# Swapping residues in an antibody Fv against ribonuclease VapC

The target was ribonuclease VapC from the Rhizobium/Agrobacterium group.

Target sequence: MFLDTSAIIEYFLEGPEYERISAALATGSQFFVSPTVVFEATTVLAGKRRIEVDDATKLVLDFLTELNAEILPATRDTALAALDAFSRYGKGRHPARLNFGDCFSYAGAKASGAALLYVGEDFRRTDLA

Starting Fv, numbered sequentially along each chain: VH: QVQLQESGAEVMKPGASVKISCKATGYTFRNYKIEWVKQRPGHGLEWIGEIDIESGSAYYNEKFKGKATFTADTSSNTAYMQLSSLTSEDSAVYYCARQTILESYWGQGTTLTVSS VL: DIELTQSPATLSVTPGDSVSLSCRASQSVRIDLHWYQQKSHESPRLLIKYAIFKESGIPSRFSGSGSGTDFTLSINSVETEDFGMYFCQQSYSRTLTFGGGTKLEIK

Structure prediction before any mutation:
């Protein structure tokens, strides 16, 4: 299961979909993230909770370690897959409007062959819905 | 469902030793540490230490070195704490716990009474 | 060892009151400070982890704040089931320590 930033933030901040995310983390296996997810989750958490970036970094990395999550490398193929996601879902008549982080989460889910765990509307209009 | 089940209450004489058990169910026992906590009325909660089940390595609060010894039996999914040379100061409730960033689980507590 | 000092020792309130419980560390524990509730004859129950993050299943009236050496547990509109003991605990050092506790009791 590839974890989008939105899923990690939902867990830590106990948003409206917290119970669904928590259940998925408890029953799932083989977790993946990308470096962009680590960066974005950390900076959003630090900003929303007014804690130091170093403290937020430790929390996010410890969370991933407990899940035995793999941080997938960012490669040339990752960049091309993210650009393909942007071409397909960032520019259509009514696209999913995937942003930078979304495109790399899409690329990581495709590269790992994993289902994407997310919250909100970003991925609902993609083949990863 | 994760559960930590401790052994029953113990009444012991000064100078004796006792072994308290903590049986874990509902998770892969060897993947997590077990912590031990002492609670006396008027003294609050004291962390005794922890045991890494996979490695068998224990770390003790300096206050409890020589008093407490941790072991584990992975074939029965049970952690143990032995308390030696008992005195009245050892009369307390003893908890085992498994605590991670995701989840916190505690045993029900074992009451130890040391009296002559 | 890192000493945690909780105040007040006892806090007497009426249900519906809002309260704040203090925990002060003898040295910085950054955000590695946790809050527990313990009712009579029960095991401790984790409320707040890493100073500010509410544990699953804990009512929204509970919140934590602070970092470094000064920490606060807040309860907005105390309910009758909230009476009991509250402990802070640090995990910054390898030897974990607990505060002496605050008793929340009915006035």
């Amino acid at each position: 299961m590839f974890l989008d930033t939105s899923a990690i933030i939902e867990y830590f901040l106990e948003g409206p979909e917290y119970e669904r995310i928590s259940a998925a983390l408890a029953t799932g296996s083989q977790f993946f993230v990308s470096p962009t997810v680590v960066f974005e989750a950390t900076t959003v958490l630090a900003g929303k909770r007014r804690i130091e970036v170093d403290d937020a970094t430790k929390l996010v990395l410890d969370f991933l370690t407990e899940l035995n999550a793999e941080i997938l490398p960012a490669t040339r193929d990752t960049a091309l897959a993210a650009l393909d996601a942007f071409s397909r879902y960032g520019k259509g008549r009514h696209p999913a409007r995937l942003n930078f982080g979304d495109c790399f989460s899409y690329a990581g889910a495709k590269a790992s062959g994993a289902a994407l765990l997310y919250v909100g509307e970003d991925f609902r209009r993609t083949d990863l819905a | 469902q994760v559960q930590l089940q401790e052994s029953g209450a113990e009444v012991m004489k000064p100078g004796a030793s006792v072994k308290i058990s903590c049986k874990a169910t509902g998770y892969t026992f060897r993947n997590y540490k077990i912590e031990w906590v002492k609670q006396r009325p008027g003294h609050g909660l004291e962390w005794i230490g922890e045991i890494d089940i996979e490695s068998g390595s224990a770390y003790y609060n300096e206050k409890f070195k020589g008093k407490a010894t941790f072991t584990a039996d992975t074939s029965s999914n049970t952690a143990y704490m032995q308390l030696s040379s008992l005195t009245s100061e050892d009369s307390a409730v003893y908890y085992c716990a498994r605590q991670t960033i995701l989840e916190s689980y505690w045993g029900q507590g074992t009451t130890l009474t040391v009296s002559s | 060892d890192i000493e945690l000092t909780q105040s007040p020792a006892t806090l007497s309130v009426t249900p519906g009151d809002s309260v704040s419980l203090s925990c002060r560390a003898s040295q910085s524990v950054r955000i590695d400070l946790h809050w527990y509730q313990q009712k009579s004859h029960e095991s401790p129950r984790l409320l707040i982890k890493y100073a500010i993050f509410k544990e699953s299943g804990i009512p929204s009236r509970f919140s934590g704040s602070g970092s470094g050496t000064d920490f606060t547990l807040s309860i907005n509109s105390v309910e009758t089931e909230d009476f009991g003991m509250y402990f802070c605990q640090q995990s910054y050092s390898r030897t974990l320590t607990f505060g002496g506790g605050t008793k929340l009791e009915i006035k």

All structures and binding outcomes here were computed rather than measured.

## Heavy-chain T100->E and L102->A

This variant was one to drop, with far worse predicted binding. In CDR-H3, T100 had hydrogen-bonded to target E66, while L102 lay against target Y11, F63, E66 and L67. Afterward, the complex could not be modelled reliably. Charge repulsion and lost hydrophobic bulk were both plausible causes, but the paired swaps left them inseparable.

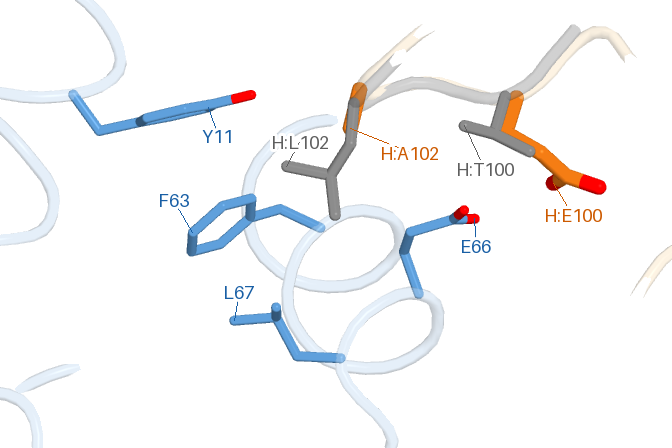
Heavy-chain T100->E and L102->A near target Y11, F63, E66 and L67, with old side chains gray, new ones orange and target residues blue. In every panel, a dashed line is a polar contact in that particular model; the text follows the consensus of the predictions, so the two can differ.

## Heavy-chain I101->A and L102->P

These swaps greatly weakened predicted binding. Heavy-chain I101 had nestled among target F12, L59, D62, F63 and E66, and both swapped residues had made backbone hydrogen bonds to target E66. No dependable binding geometry emerged. Alanine probably sacrificed packing, while proline, lacking a backbone NH, may have disrupted the loop's hydrogen bonding.

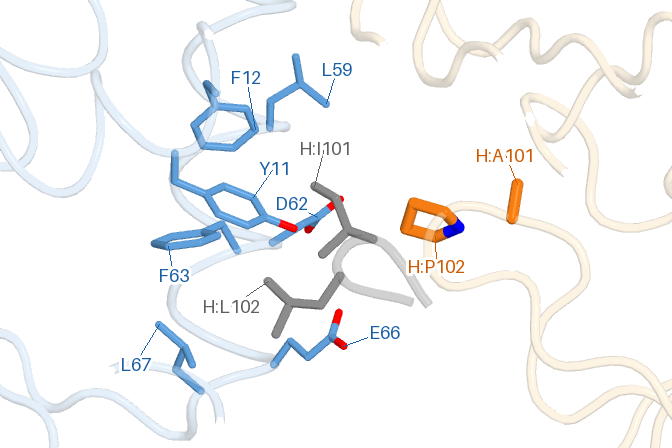
Heavy-chain I101->A and L102->P laid onto the earlier pose, near target Y11, F12, F63 and E66.

## Light-chain Y50->A

Y50->A left the Fv a weaker predicted binder. This CDR-L2 tyrosine had rested on target L59, which alanine hardly reached, suggesting that the ring supplied useful hydrophobic coverage. Target E66 also traded packing with heavy-chain I101 for heavy-chain Y32, and light-chain K49 lost its hydrogen bond to target Y11.

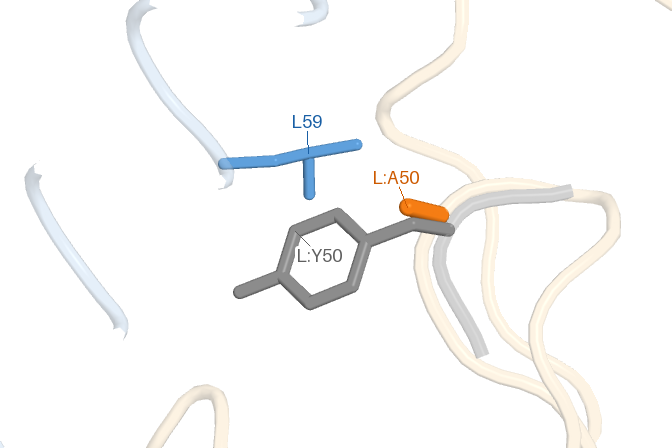
Light-chain Y50->A beside target L59.

## Light-chain I52->D

In this variant, predicted recognition of the target was much poorer. The CDR-L2 isoleucine had leaned against target R49. Aspartate might look like a natural partner for arginine, yet the Fv could no longer be placed with confidence. The site probably favored nonpolar contact along the arginine's side chain over a short, charged group.

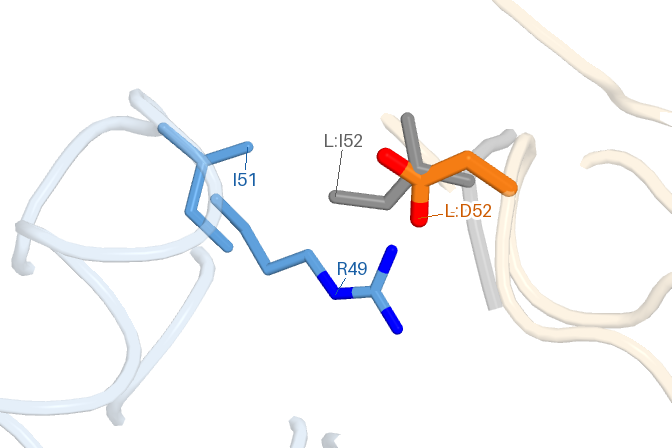
Light-chain I52->D beside target R49 and I51.

## Light-chain I31->V

Think of I31->V as a large downgrade to predicted binding. This CDR-L1 isoleucine had touched target I51, D55 and L59, and valine yielded no trustworthy complex. The extra carbon may have been needed for a snug fit, although the contacts alone did not explain so large an effect.

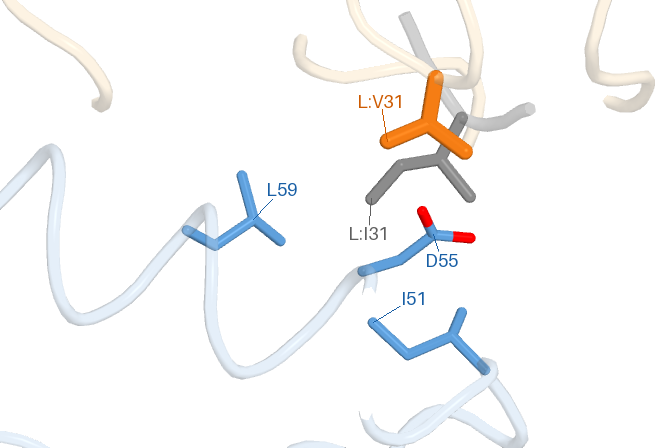
Light-chain I31->V near target I51, D55 and L59.

## Heavy-chain I101->K

For I101->K, the predicted outcome was a large loss of affinity. No convincing pose remained, probably because lysine brought a charge into the greasy patch formed by target F12, L59 and F63. The nearby target acids D62 and E66 apparently could not compensate. The starting Fv remained the best design so far.

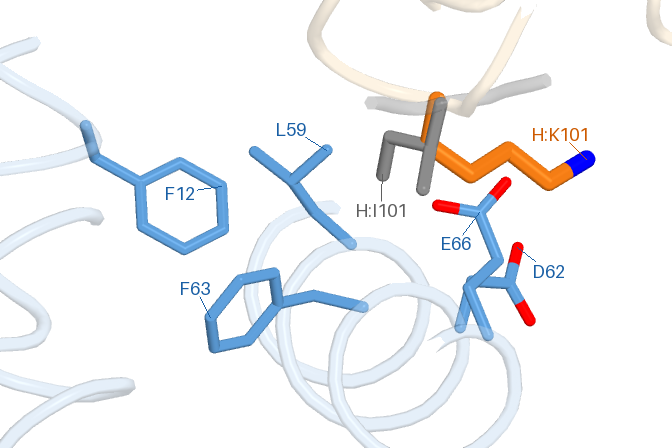
Heavy-chain I101->K among target F12, L59, D62, F63 and E66.

## Light-chain E55->K

The E55->K variant was a keeper, predicted to bind better, and became the best design so far. The CDR-L2 glutamate had only grazed target E14. Lysine formed a salt bridge with it and hydrogen-bonded to target Y18, so charge complementarity likely helped. Elsewhere, heavy-chain Y27 and T28 picked up target A26, while CDR-H3 gave up some contacts with target E66 and Y11.

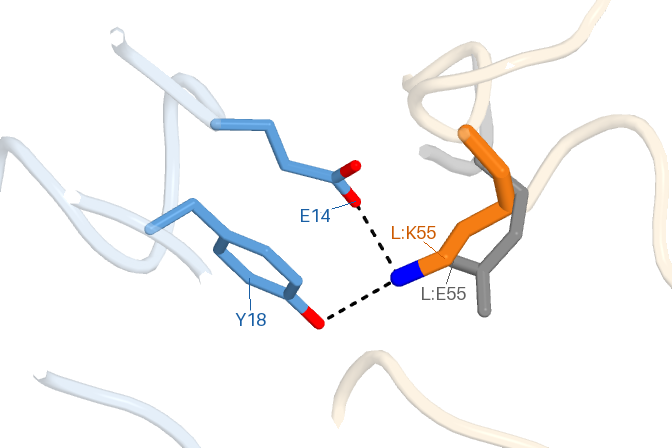
Light-chain E55->K near target E14 and Y18, with the old binder laid onto the new pose.

## Heavy-chain T28->F and E103->W

This pair sharply weakened modelled binding. In CDR-H1, T28 had hydrogen-bonded to the target backbone at A26 and T27, whereas phenylalanine found no lasting contact. In CDR-H3, E103 had touched target Y11 and hydrogen-bonded to target Y18 and S22, while tryptophan instead met target L25 and A26. The new packing apparently failed to repay the lost hydrogen bonds, though neither swap could be blamed alone.

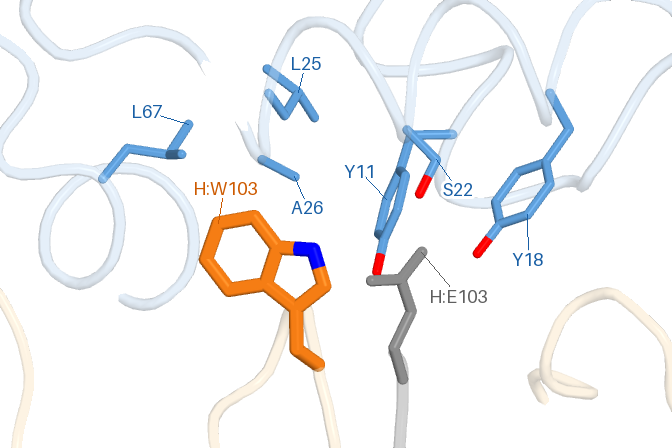
Heavy-chain E103->W near target Y11, Y18, S22, L25 and A26.

## Heavy-chain I101->Y

I101->Y left the Fv a far weaker predicted binder. In the best design so far, the isoleucine sat against target Y11, F12 and F63. Tyrosine gave no reliable arrangement, perhaps because its ring and hydroxyl fitted poorly. Together with the alanine and lysine variants, this suggested that both shape and hydrophobicity mattered.

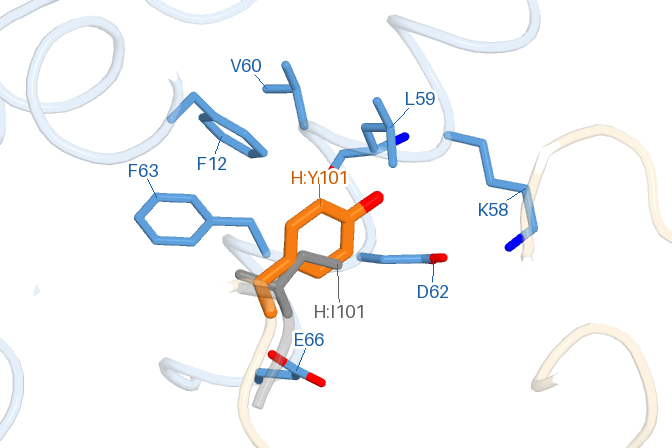
Heavy-chain I101->Y near target F12, L59, D62, F63 and E66.

## Heavy-chain T100->N

With T100->N, predicted recognition was poorer. Both side chains rested against target E66, and asparagine even added a hydrogen bond to target Y11. The contacts therefore did not explain the decline, a reminder that an extra hydrogen bond need not help.

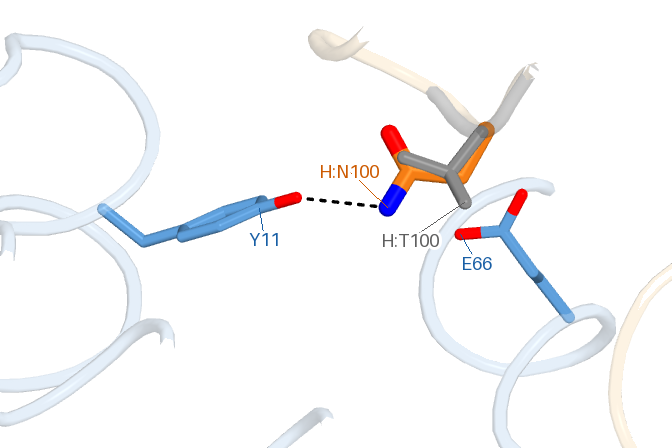
Heavy-chain T100->N beside target Y11 and E66.

## Heavy-chain Y27->M and light-chain K55->E

Think of this pair as an upgrade to predicted binding, and both swaps were carried forward. Oddly, each removed contacts. Methionine in CDR-H1 lost the tyrosine's hold on target A26, and the restored glutamate gave up the salt bridge to target E14 and the hydrogen bond to target Y18.

The pose shifted, however. CDR-H1 shed hydrogen bonds to the target backbone, while heavy-chain T100 bonded to target E66, the heavy-chain I101 backbone bonded to target Y11, and heavy-chain L102 met target F63. Better seating of CDR-H3 may have outweighed the losses. The best design so far now differed from the start only by heavy-chain Y27->M.

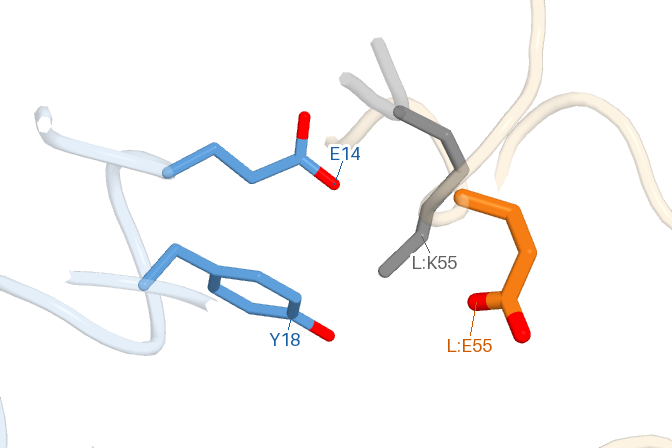
Light-chain K55->E near target E14 and Y18.

## Light-chain R30->T and D32->G

The predicted outcome here was a steep loss of affinity. In CDR-L1, R30 had formed a salt bridge with target D55, which threonine scarcely reached. Light-chain D32 had only brushed target K58, and glycine made no persistent contact. Light-chain I31 also lost target L59. The missing salt bridge was a likely cause, but glycine could also have loosened the loop.

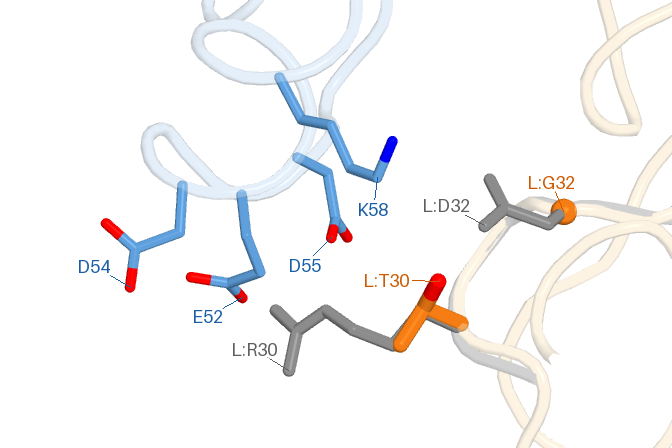
Light-chain R30->T and D32->G near target E52, D54, D55 and K58.

## Heavy-chain Q99->M

The Q99->M variant brought no real gain or loss in predicted binding and was not kept. Neither side chain consistently engaged the target from this CDR-H3 position. Light-chain I31 and F53 lost contact with target L59 and L45, respectively, at little apparent cost.

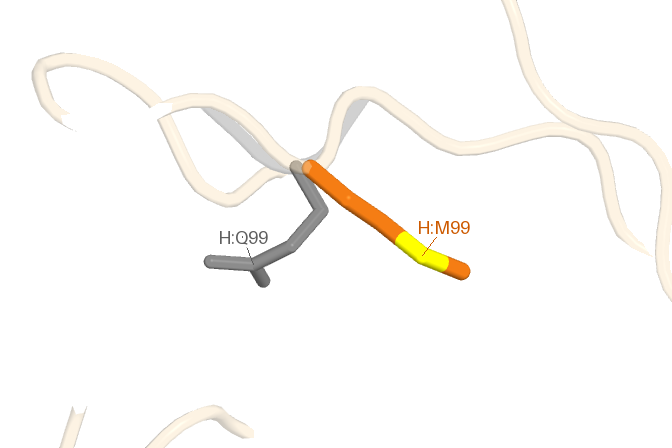
Heavy-chain Q99->M, with no target residue close enough to draw.

## Heavy-chain R30->P and light-chain I52->V

These swaps strengthened predicted binding, and both were kept. The CDR-H1 arginine had only skimmed target E66 and N68, whereas proline settled against E66. In CDR-L2, valine retained packing with target R49, added a backbone hydrogen bond to it and reached target I51. Neighboring light-chain F53 gained target L13 and I51 but lost L45. The smaller side chains may have allowed a closer fit, though neither swap was tested alone.

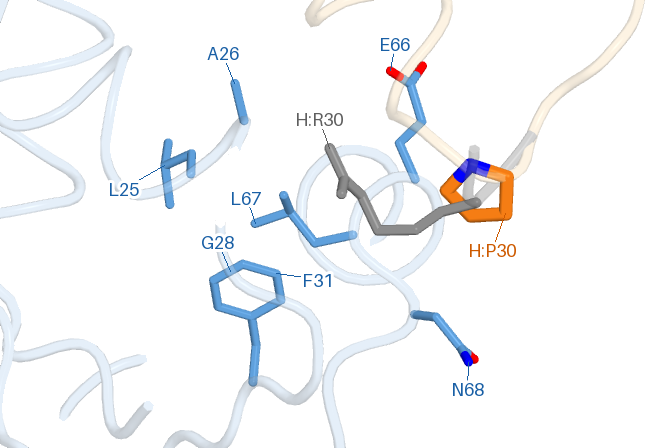
Heavy-chain R30->P near target L25, A26, E66, L67 and N68.

## Heavy-chain Y27->M and R30->P with light-chain I52->V

The overall best design carried these three swaps and was predicted to bind far better than the start, with a confidently modelled interface.

Final sequence: VH: QVQLQESGAEVMKPGASVKISCKATGMTFPNYKIEWVKQRPGHGLEWIGEIDIESGSAYYNEKFKGKATFTADTSSNTAYMQLSSLTSEDSAVYYCARQTILESYWGQGTTLTVSS VL: DIELTQSPATLSVTPGDSVSLSCRASQSVRIDLHWYQQKSHESPRLLIKYAVFKESGIPSRFSGSGSGTDFTLSINSVETEDFGMYFCQQSYSRTLTFGGGTKLEIK

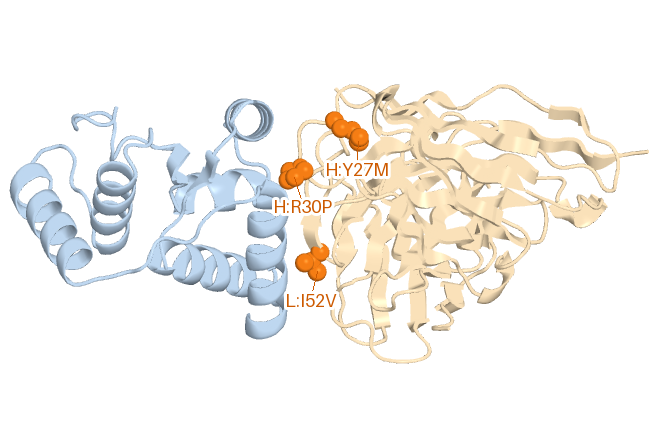
The whole final complex, with the target pale blue, the binder pale orange and side chains that differ from the start as orange spheres.

## What VapC wanted from a binder

The predictions favored a hydrophobic CDR-H3 tip, with heavy-chain I101 and L102 covering target Y11, F12, L59, F63 and L67. Their backbones, along with the small, polar heavy-chain T100, hydrogen-bonded to target E66. Alongside, heavy-chain F29 covered target L25, A26 and L67, and heavy-chain P30 met target E66.

The favored light-chain residues were a positive R30 facing target D55, isoleucine at 31, aromatic Y50 and F53 against target L59, a branched nonpolar residue at 52 beside target R49, and a positive K54 paired with target E14. Lysine at light-chain 55 helped in one setting but was dispensable.

The predictions argued against lysine or tyrosine at heavy-chain 101, asparagine at heavy-chain 100, an acid at light-chain 52, and trimming light-chain I31 or Y50. On the less direct evidence of paired swaps, they also favored preserving heavy-chain T28, L102 and E103 and the salt bridge to target D55.